User: How can a helical binder cover a site where greasy side chains lie among charged residues and backbone groups that need hydrogen bonds? The site is a patch of strands and loops on ADP-sugar pyrophosphatase from Tetrapoda, and the binder is a 65-residue minibinder.

Target: MENQEPADPSQNTKQSIISEELISEGKGVKLEKTTYMDPTGKIRTWETVKRTTRKGQSADGVAVIPVLQRTLHYGCCCLEFPAGLIDDNESPEAAALRELEEETGYKGGVAECSPAVCMDPGLTNCTTHIVTVTINGDDAENVRPKPKPGDGEFYCSAPGGQLQFTV

Starting binder: NSGRIQFLQTARELLQRLQQRYQQQLASMSGEASEKERADVQERIENVQLNIDVVERQLAEAQAQ

The predicted pose of the binder on its target:
Amino acid sequence: MENQEPADPSQNTKQSIISEELISEGKGVKLEKTTYMDPTGKIRTWETVKRTTRKGQSADGVAVIPVLQRTLHYGCCCLEFPAGLIDDNESPEAAALRELEEETGYKGGVAECSPAVCMDPGLTNCTTHIVTVTINGDDAENVRPKPKPGDGEFYCSAPGGQLQFTV
Amino acid sequence: NSGRIQFLQTARELLQRLQQRYQQQLASMSGEASEKERADVQERIENVQLNIDVVERQLAEAQAQ
């Protein structure tokens, strides 16, 4: 007999969802109240944040860990982990490479993609794939990277150095 | 923040696996591989280690809070 209330009933297949009620909704996220029956038969409620954009993807988004294979040739700035939502009909690997290019202008290759991970299971149902991506600064496409307008204006490489992470 | 800690732990695991693959590549290279080819793989190992060091420092900071 279970005596503990789980943090998020939508992630526990041993419980019965009775209802889900919208509390509030913005453009990309919503707050819902879930009413459920726990394994002992007691009615309980839980509030969670969900994205409005997940449809059939394996996760809501990706976070990219860039790994240099060669020293990058141009400028420097702090590189936060590139990240973003996975588009419809897009693999996590493709999303990781796209987000990297959009935010930094660099093109790379996927080394490994993690399983989907819930980063805050007590608050949201949002999940993320964490993807290591190798970047070779000697590749012709990476000699002068061109990030997209509005994204990555601040990305650059330190002379002789690694892209810097901030979390 | 348990989300940040979980992210950093996963990042460390992925980086360590990548470094292990490069280390295995280096160890399997015969005496016929050129000095440049070995130096290239060694550089990759060192660059992955820089990423690991950053992640480990940030993980230690997050866990101390």
């Amino acid at each position: 007999m279970e005596n503990q209330e789980p943090a998020d009933p939508s992630q526990n297949t041993k419980q019965s969802i009775i209802s889900e009620e919208l509390i509030s909704e913005g453009k990309g996220v919503k707050l819902e109240k879930t009413t459920y029956m726990d394994p002992t038969g007691k009615i309980r409620t839980w509030e969670t944040v969900k994205r409005t954009t997940r449809k059939g993807q394996s996760a809501d988004g990706v976070a990219v860990i860039p790994v240099l294979q060669r020293t990058l040739h141009y400028g420097c700035c702090c590189l936060e982990f590139p990240a973003g939502l996975i588009d419809d009909n897009e693999s996590p690997e493709a999303a990781a490479l796209r987000e990297l290019e959009e935010e930094t202008g660099y093109k790379g290759g996927v080394a490994e993609c993690s399983p989907a991970v819930c980063m805050d299971p007590g608050l949201t149902n949002c999940t993320t794939h964490i993807v290591t991506v190798t970047i070779n600064g000697d590749d012709a496409e990476n000699v002068r990277p061109k990030p997209k307008p509005g994204d990555g204006e601040f990305y650059c490489s330190a002379p002789g150095g690694q892209l810097q992470f901030t979390v | 923040n348990s989300g940040r800690i979980q992210f950093l732990q996963t990042a460390r695991e992925l980086l360590q696996r990548l470094q292990q693959r490069y280390q295995q590549q280096l160890a399997s290279m015969s005496g016929e591989a050129s000095e440049k080819e070995r130096a290239d793989v060694q550089e990759r190992i060192e660059n992955v280690q820089l990423n690991i060091d950053v992640v480990e420092r940030q993980l230690a900071e997050a866990q101390a809070q």

Model: It has to bury nonpolar surface without leaving polar groups short of partners. Everything said here about structures and outcomes comes from computational prediction, not measurement.

At the start, binder helix 1 lies across target I65, M119 and I130 and pairs with the charge of target E112. Helix 2 runs past target residues P66 to R70. Each variant is compared with the baseline, the best design up to that point.

User: What does L14Q do in helix 1?

Model: The predicted effect is positive, and this variant becomes the baseline. Binder L14 rests against target E112, S114, I130 and T132. Glutamine still touches E112 and I130, and adds hydrogen bonds to the backbone of I130 and T132 and to the T132 side chain. Satisfying these strand groups probably outweighs two losses elsewhere: binder L18's contact with target A111, and binder R21's salt bridge to target E112.

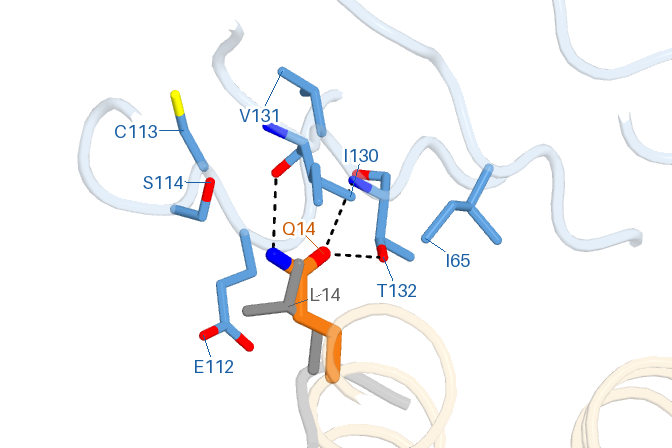
L14Q is shown near target E112, I130 and T132, with the old side chain gray, the new one orange and target residues blue. Each close-up shows one of several predicted models, with close polar atoms joined by dashes; the description keeps to bonds found in a majority of the models.

User: And Q14F at the same position?

Model: Here the predicted effect is strongly negative, so Q14 stays. The binder cannot be placed reliably, leaving no new contacts to read. A phenyl ring cannot make glutamine's hydrogen bonds to target I130 and T132, and since leucine still docks without them, bulk may be a further problem.

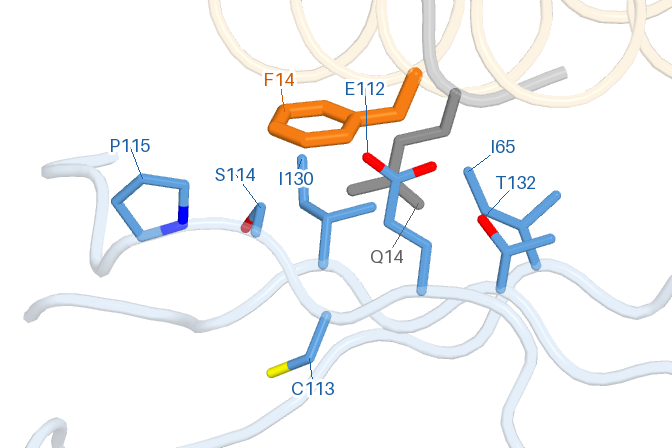
Q14F is shown with target E112, S114, I130 and T132.

User: What about R17N, a turn further along?

Model: Its predicted effect is negative, and the baseline keeps R17. The arginine forms a salt bridge with target E112, whereas the shorter, neutral asparagine offers a hydrogen bond. This suggests that the acid is better served by an opposite charge.

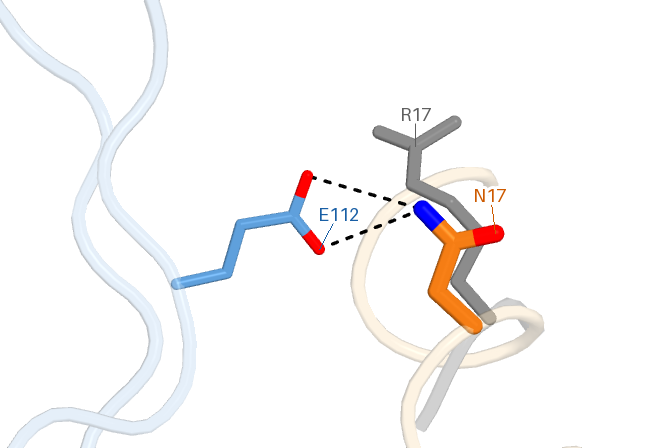
R17N appears beside target E112.

User: Suppose L15I, L18T, N47L and Q58M come together?

Model: The combination has a large negative predicted effect and is dropped. In the baseline, binder L15 and L18 cover target I65 and V67, binder N47 hydrogen bonds to the backbone of target L68, and binder Q58 has no stable partner. The variant has no dependable docked arrangement. Reduced nonpolar cover and the missing amide could both contribute, but no edit can be singled out.

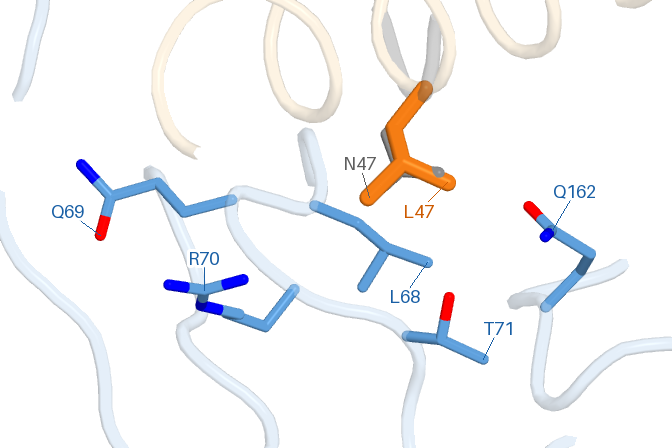
N47L is drawn with target L68, Q69, R70 and T71.

User: How does T10I fare in helix 1?

Model: It has a positive predicted effect and joins the baseline. Binder T10 touches target I130, while isoleucine reaches both I130 and V117. Trading a hydroxyl for more hydrocarbon preserves the branched shape and probably suits these nonpolar neighbors better.

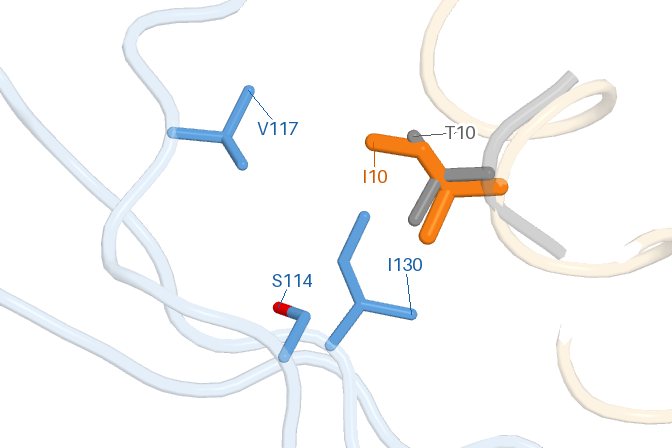
T10I is shown among target S114, V117 and I130.

User: What happens with L18K?

Model: The predicted effect is sharply negative, and L18 is retained. This helix 1 leucine lies against target V67 and T134; with lysine, the binder's placement is too uncertain to describe. A plausible cause is the cost of pulling a charged group out of water to face that uncharged surface.

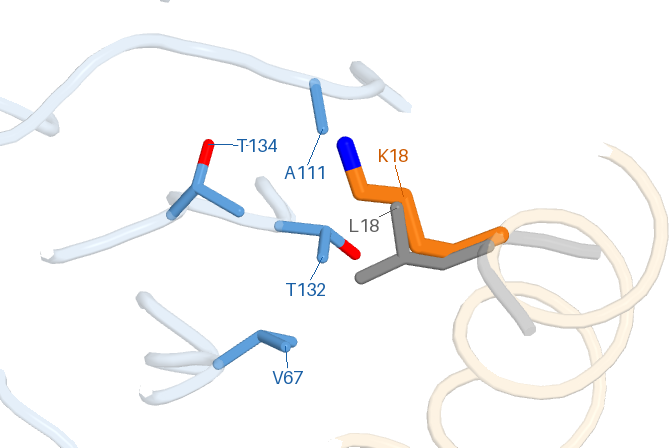
L18K is drawn near target V67, A111, T132 and T134.

User: On helix 2, what does L50E change?

Model: The predicted effect is neutral, so the baseline stands. Binder L50 only grazes target T166. Glutamate makes a hydrogen bond to target Q162, and binder Q58 gains contact with target T166. The new bond may simply replace one that water would supply.

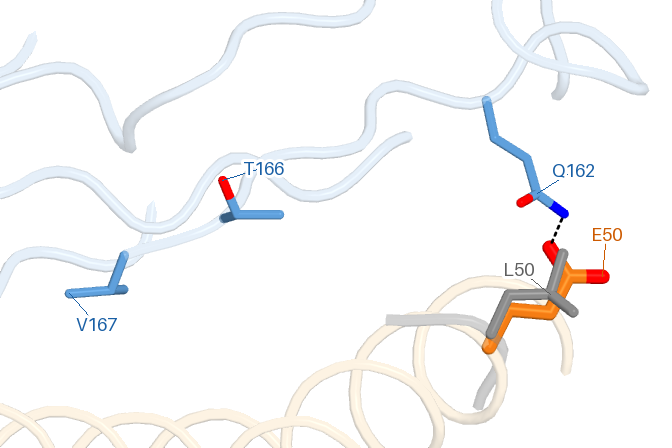
L50E appears with target Q162, T166 and V167.

User: And Q58M by itself?

Model: There is essentially no predicted effect, and the edit is not kept. Late in helix 2, Q58 brushes target F81. Methionine settles against target L163, and binder F7 picks up target F165. The contacts do not explain why this added packing brings no benefit.

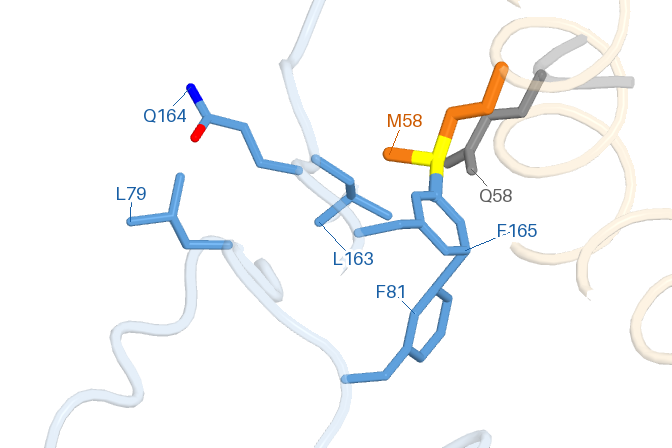
Q58M is shown near target F81, L163 and F165.

User: What comes of combining F7M, R17K, R44Q and N47F?

Model: Together they have a strongly negative predicted effect, and none is carried forward. Binder M7 keeps target F81 and M119 but loses the ring's contacts with A63 and I130. Binder K17 preserves the salt bridge to target E112, and binder R21 gains one.

On helix 2, Q44 scarcely reaches target Q69, where arginine packs. Binder F47 gives up the hydrogen bond to target L68's backbone for glancing contacts, and binder E43 loses its packing against target R70. Both helices seem to suffer, though each edit's share is unknown.

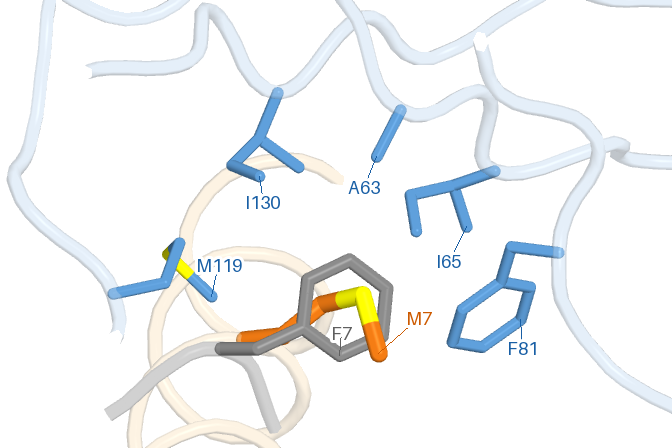
F7M is drawn among target A63, I65, F81, M119 and I130.

User: What about E35A?

Model: Its predicted effect is negligible, and E35 stays. Neither side chain at this helix 2 position keeps a lasting contact with the target, which probably explains the indifference.

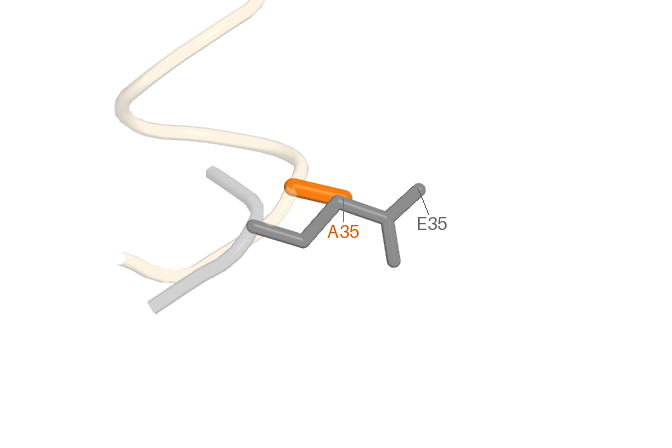
E35A is shown with no target residue close enough to draw.

User: How do A11V, Y22E, N51D and Q58D do as a group?

Model: On balance the predicted effect is neutral, leaving the baseline as it is. Binder V11 touches target I65 as alanine does, and D51, like asparagine, skims target P66 and V67. Binder E22 loses tyrosine's hydrogen bond to target Q69, and binder D58 loses a faint touch on target F81.

Elsewhere, binder F7 gains target I65 as binder L15 lets it go, and binder Q14 and N47 lose their bonds to the backbone of target T132 and L68, respectively. Why these losses cost so little is unclear from the contacts.

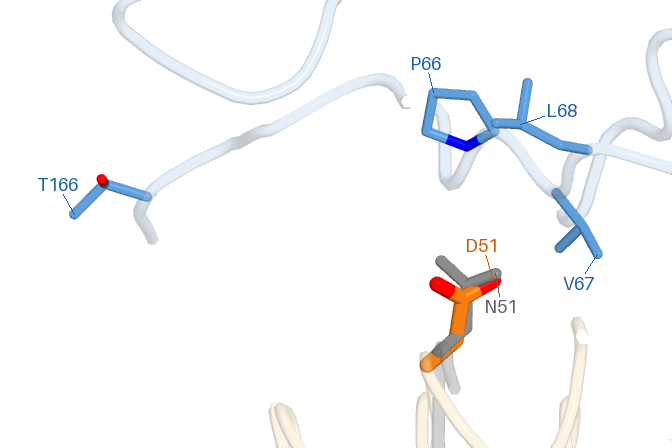
N51D appears beside target P66, V67, L68 and T166.

User: What does L18Y do?

Model: The predicted effect is about nil, so leucine remains. Tyrosine keeps contact with target V67 and meets T132 in place of T134, while the binder shifts on the site. Binder F7 and Q14 gain target I65, and binder I10 loses target V117. Q14 also swaps packing on target E112 for a hydrogen bond, and loses its bond to target I130's backbone. An uncharged ring seems to be accommodated through offsetting changes.

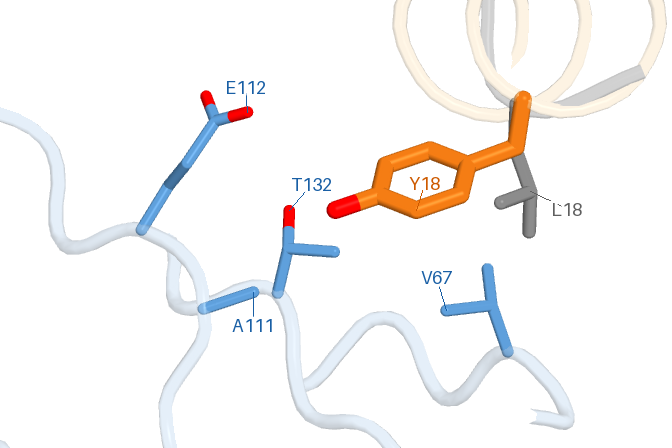
L18Y is shown with target V67, A111, E112 and T132, the old binder laid onto the new pose.

User: And F7T, early in helix 1?

Model: That edit has a negative predicted effect and is set aside. Binder F7 spans target A63, F81, M119 and I130, but threonine reaches only I130. The small polar side chain probably leaves much of this hydrophobic pocket unfilled.

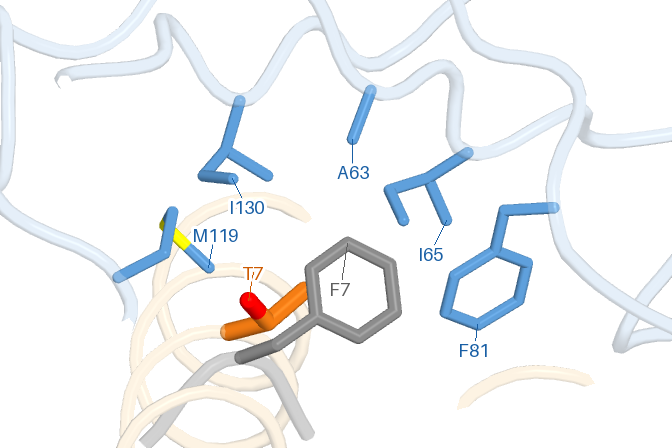
F7T is drawn with target A63, F81, M119 and I130.

User: What happens with N47D in helix 2?

Model: The predicted effect is positive, making this variant the baseline. Binder N47 hydrogen bonds to the backbone of target L68; aspartate bonds to that of target R70 and lies against Q69. A carboxylate is a good acceptor for a backbone NH, and the nearby arginine may favor its charge.

The benefit may also involve other changes along the helix, as binder L50, N51 and V54 gain target G75, V67 and C77, respectively. Meanwhile, binder L18 and E43 lose their packing against target V67 and R70.

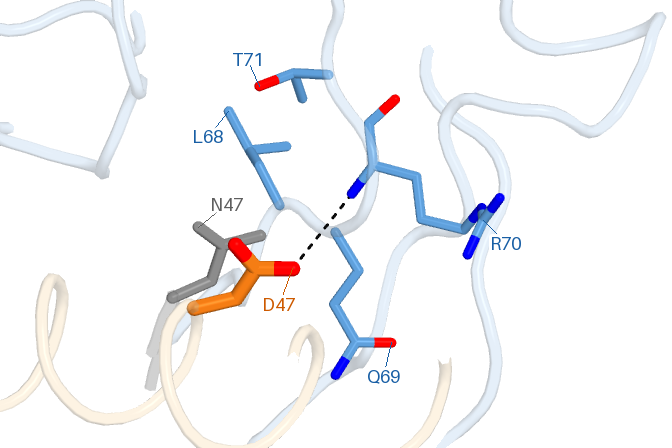
N47D appears alongside target L68, Q69, R70 and T71.

User: How about F7W?

Model: A large negative predicted effect keeps F7 in the baseline. Tryptophan retains target A63, M119 and I130 but loses F81. Binder L18 gains target V67 and A111, and binder N51 bonds to target Y74, yet binder R44, L50 and V54 lose target Q69, G75 and C77. The larger ring may fit the pocket poorly and disturb how helix 2 sits.

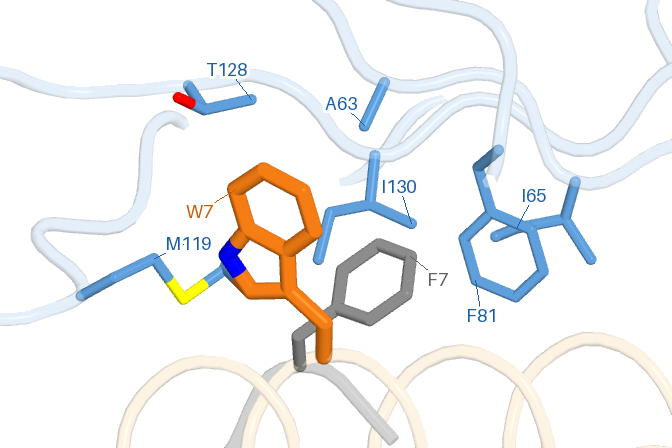
F7W is shown among target A63, F81, M119 and I130.

User: What do E43N, L50E, N51V and V54N do together?

Model: Their joint predicted effect is positive, and all four enter the baseline. Binder N43 hydrogen bonds to the backbone of target R70, a residue that glutamate hardly touches. Binder V51 meets target V67 as asparagine does, but with a nonpolar surface. Binder E50 trades packing on target G75 for a light touch on H73, and binder N54 trades target C77 for slight contact with L79 and F81. Binder F7 also gains target I65.

The new bond and the valine pairing are plausible contributors, but neither is isolated. L50E alone is neutral on an earlier baseline.

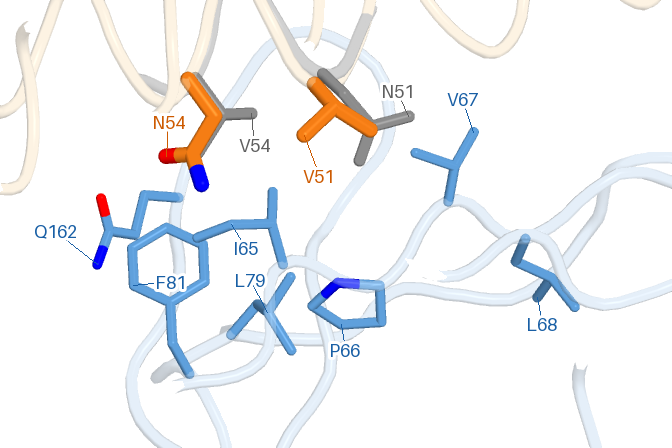
N51V and V54N are drawn near target P66, V67, L79 and F81.

User: Which design is best overall?

Model: That last variant is, and it is predicted to be far better than the start, with a confidently modelled interface. It carries T10I, L14Q, E43N, N47D, L50E, N51V and V54N.

Final binder: NSGRIQFLQIAREQLQRLQQRYQQQLASMSGEASEKERADVQNRIEDVQEVIDNVERQLAEAQAQ

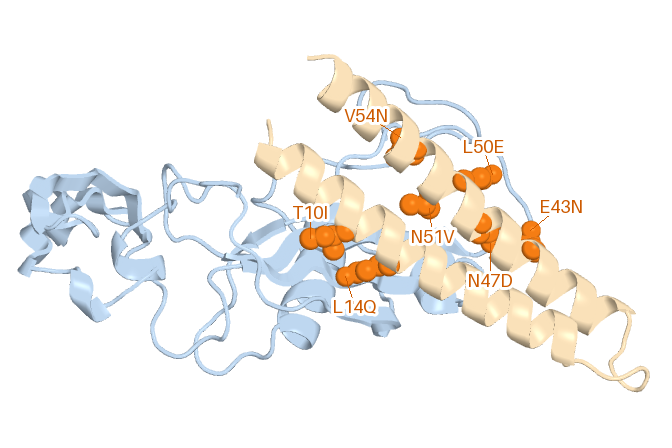
The whole final complex shows the target in pale blue and the binder in pale orange, with side chains that differ from the start as orange spheres.

User: So what does this target want from a binder?

Model: The predictions favor a nonpolar face on helix 1 with well-placed polar partners. Binder position 7 does best with phenylalanine, set among target A63, I65, F81, M119 and I130, and position 10 with isoleucine over target V117 and I130. Binder A11 and L15 cover target I65, while position 18 accepts leucine or tyrosine. Binder Q14 supplies an amide to the target strand at I130 and T132, and binder R17 a positive charge for target E112.

On helix 2, they favor short polar side chains near the target loop. In the final model, binder N43 bonds to target R70's backbone, and binder D47 rests on target Q69 and now bonds to H73. Binder Y22 and R44 also engage target Q69, and binder V51 covers target V67, although N43 and V51 are supported only as part of a group.

The predictions argue against threonine or tryptophan at binder position 7, a bulky ring at 14, a short neutral residue at 17 and lysine at 18. Single edits at 35, 50 and 58 make little difference, even where they add a contact.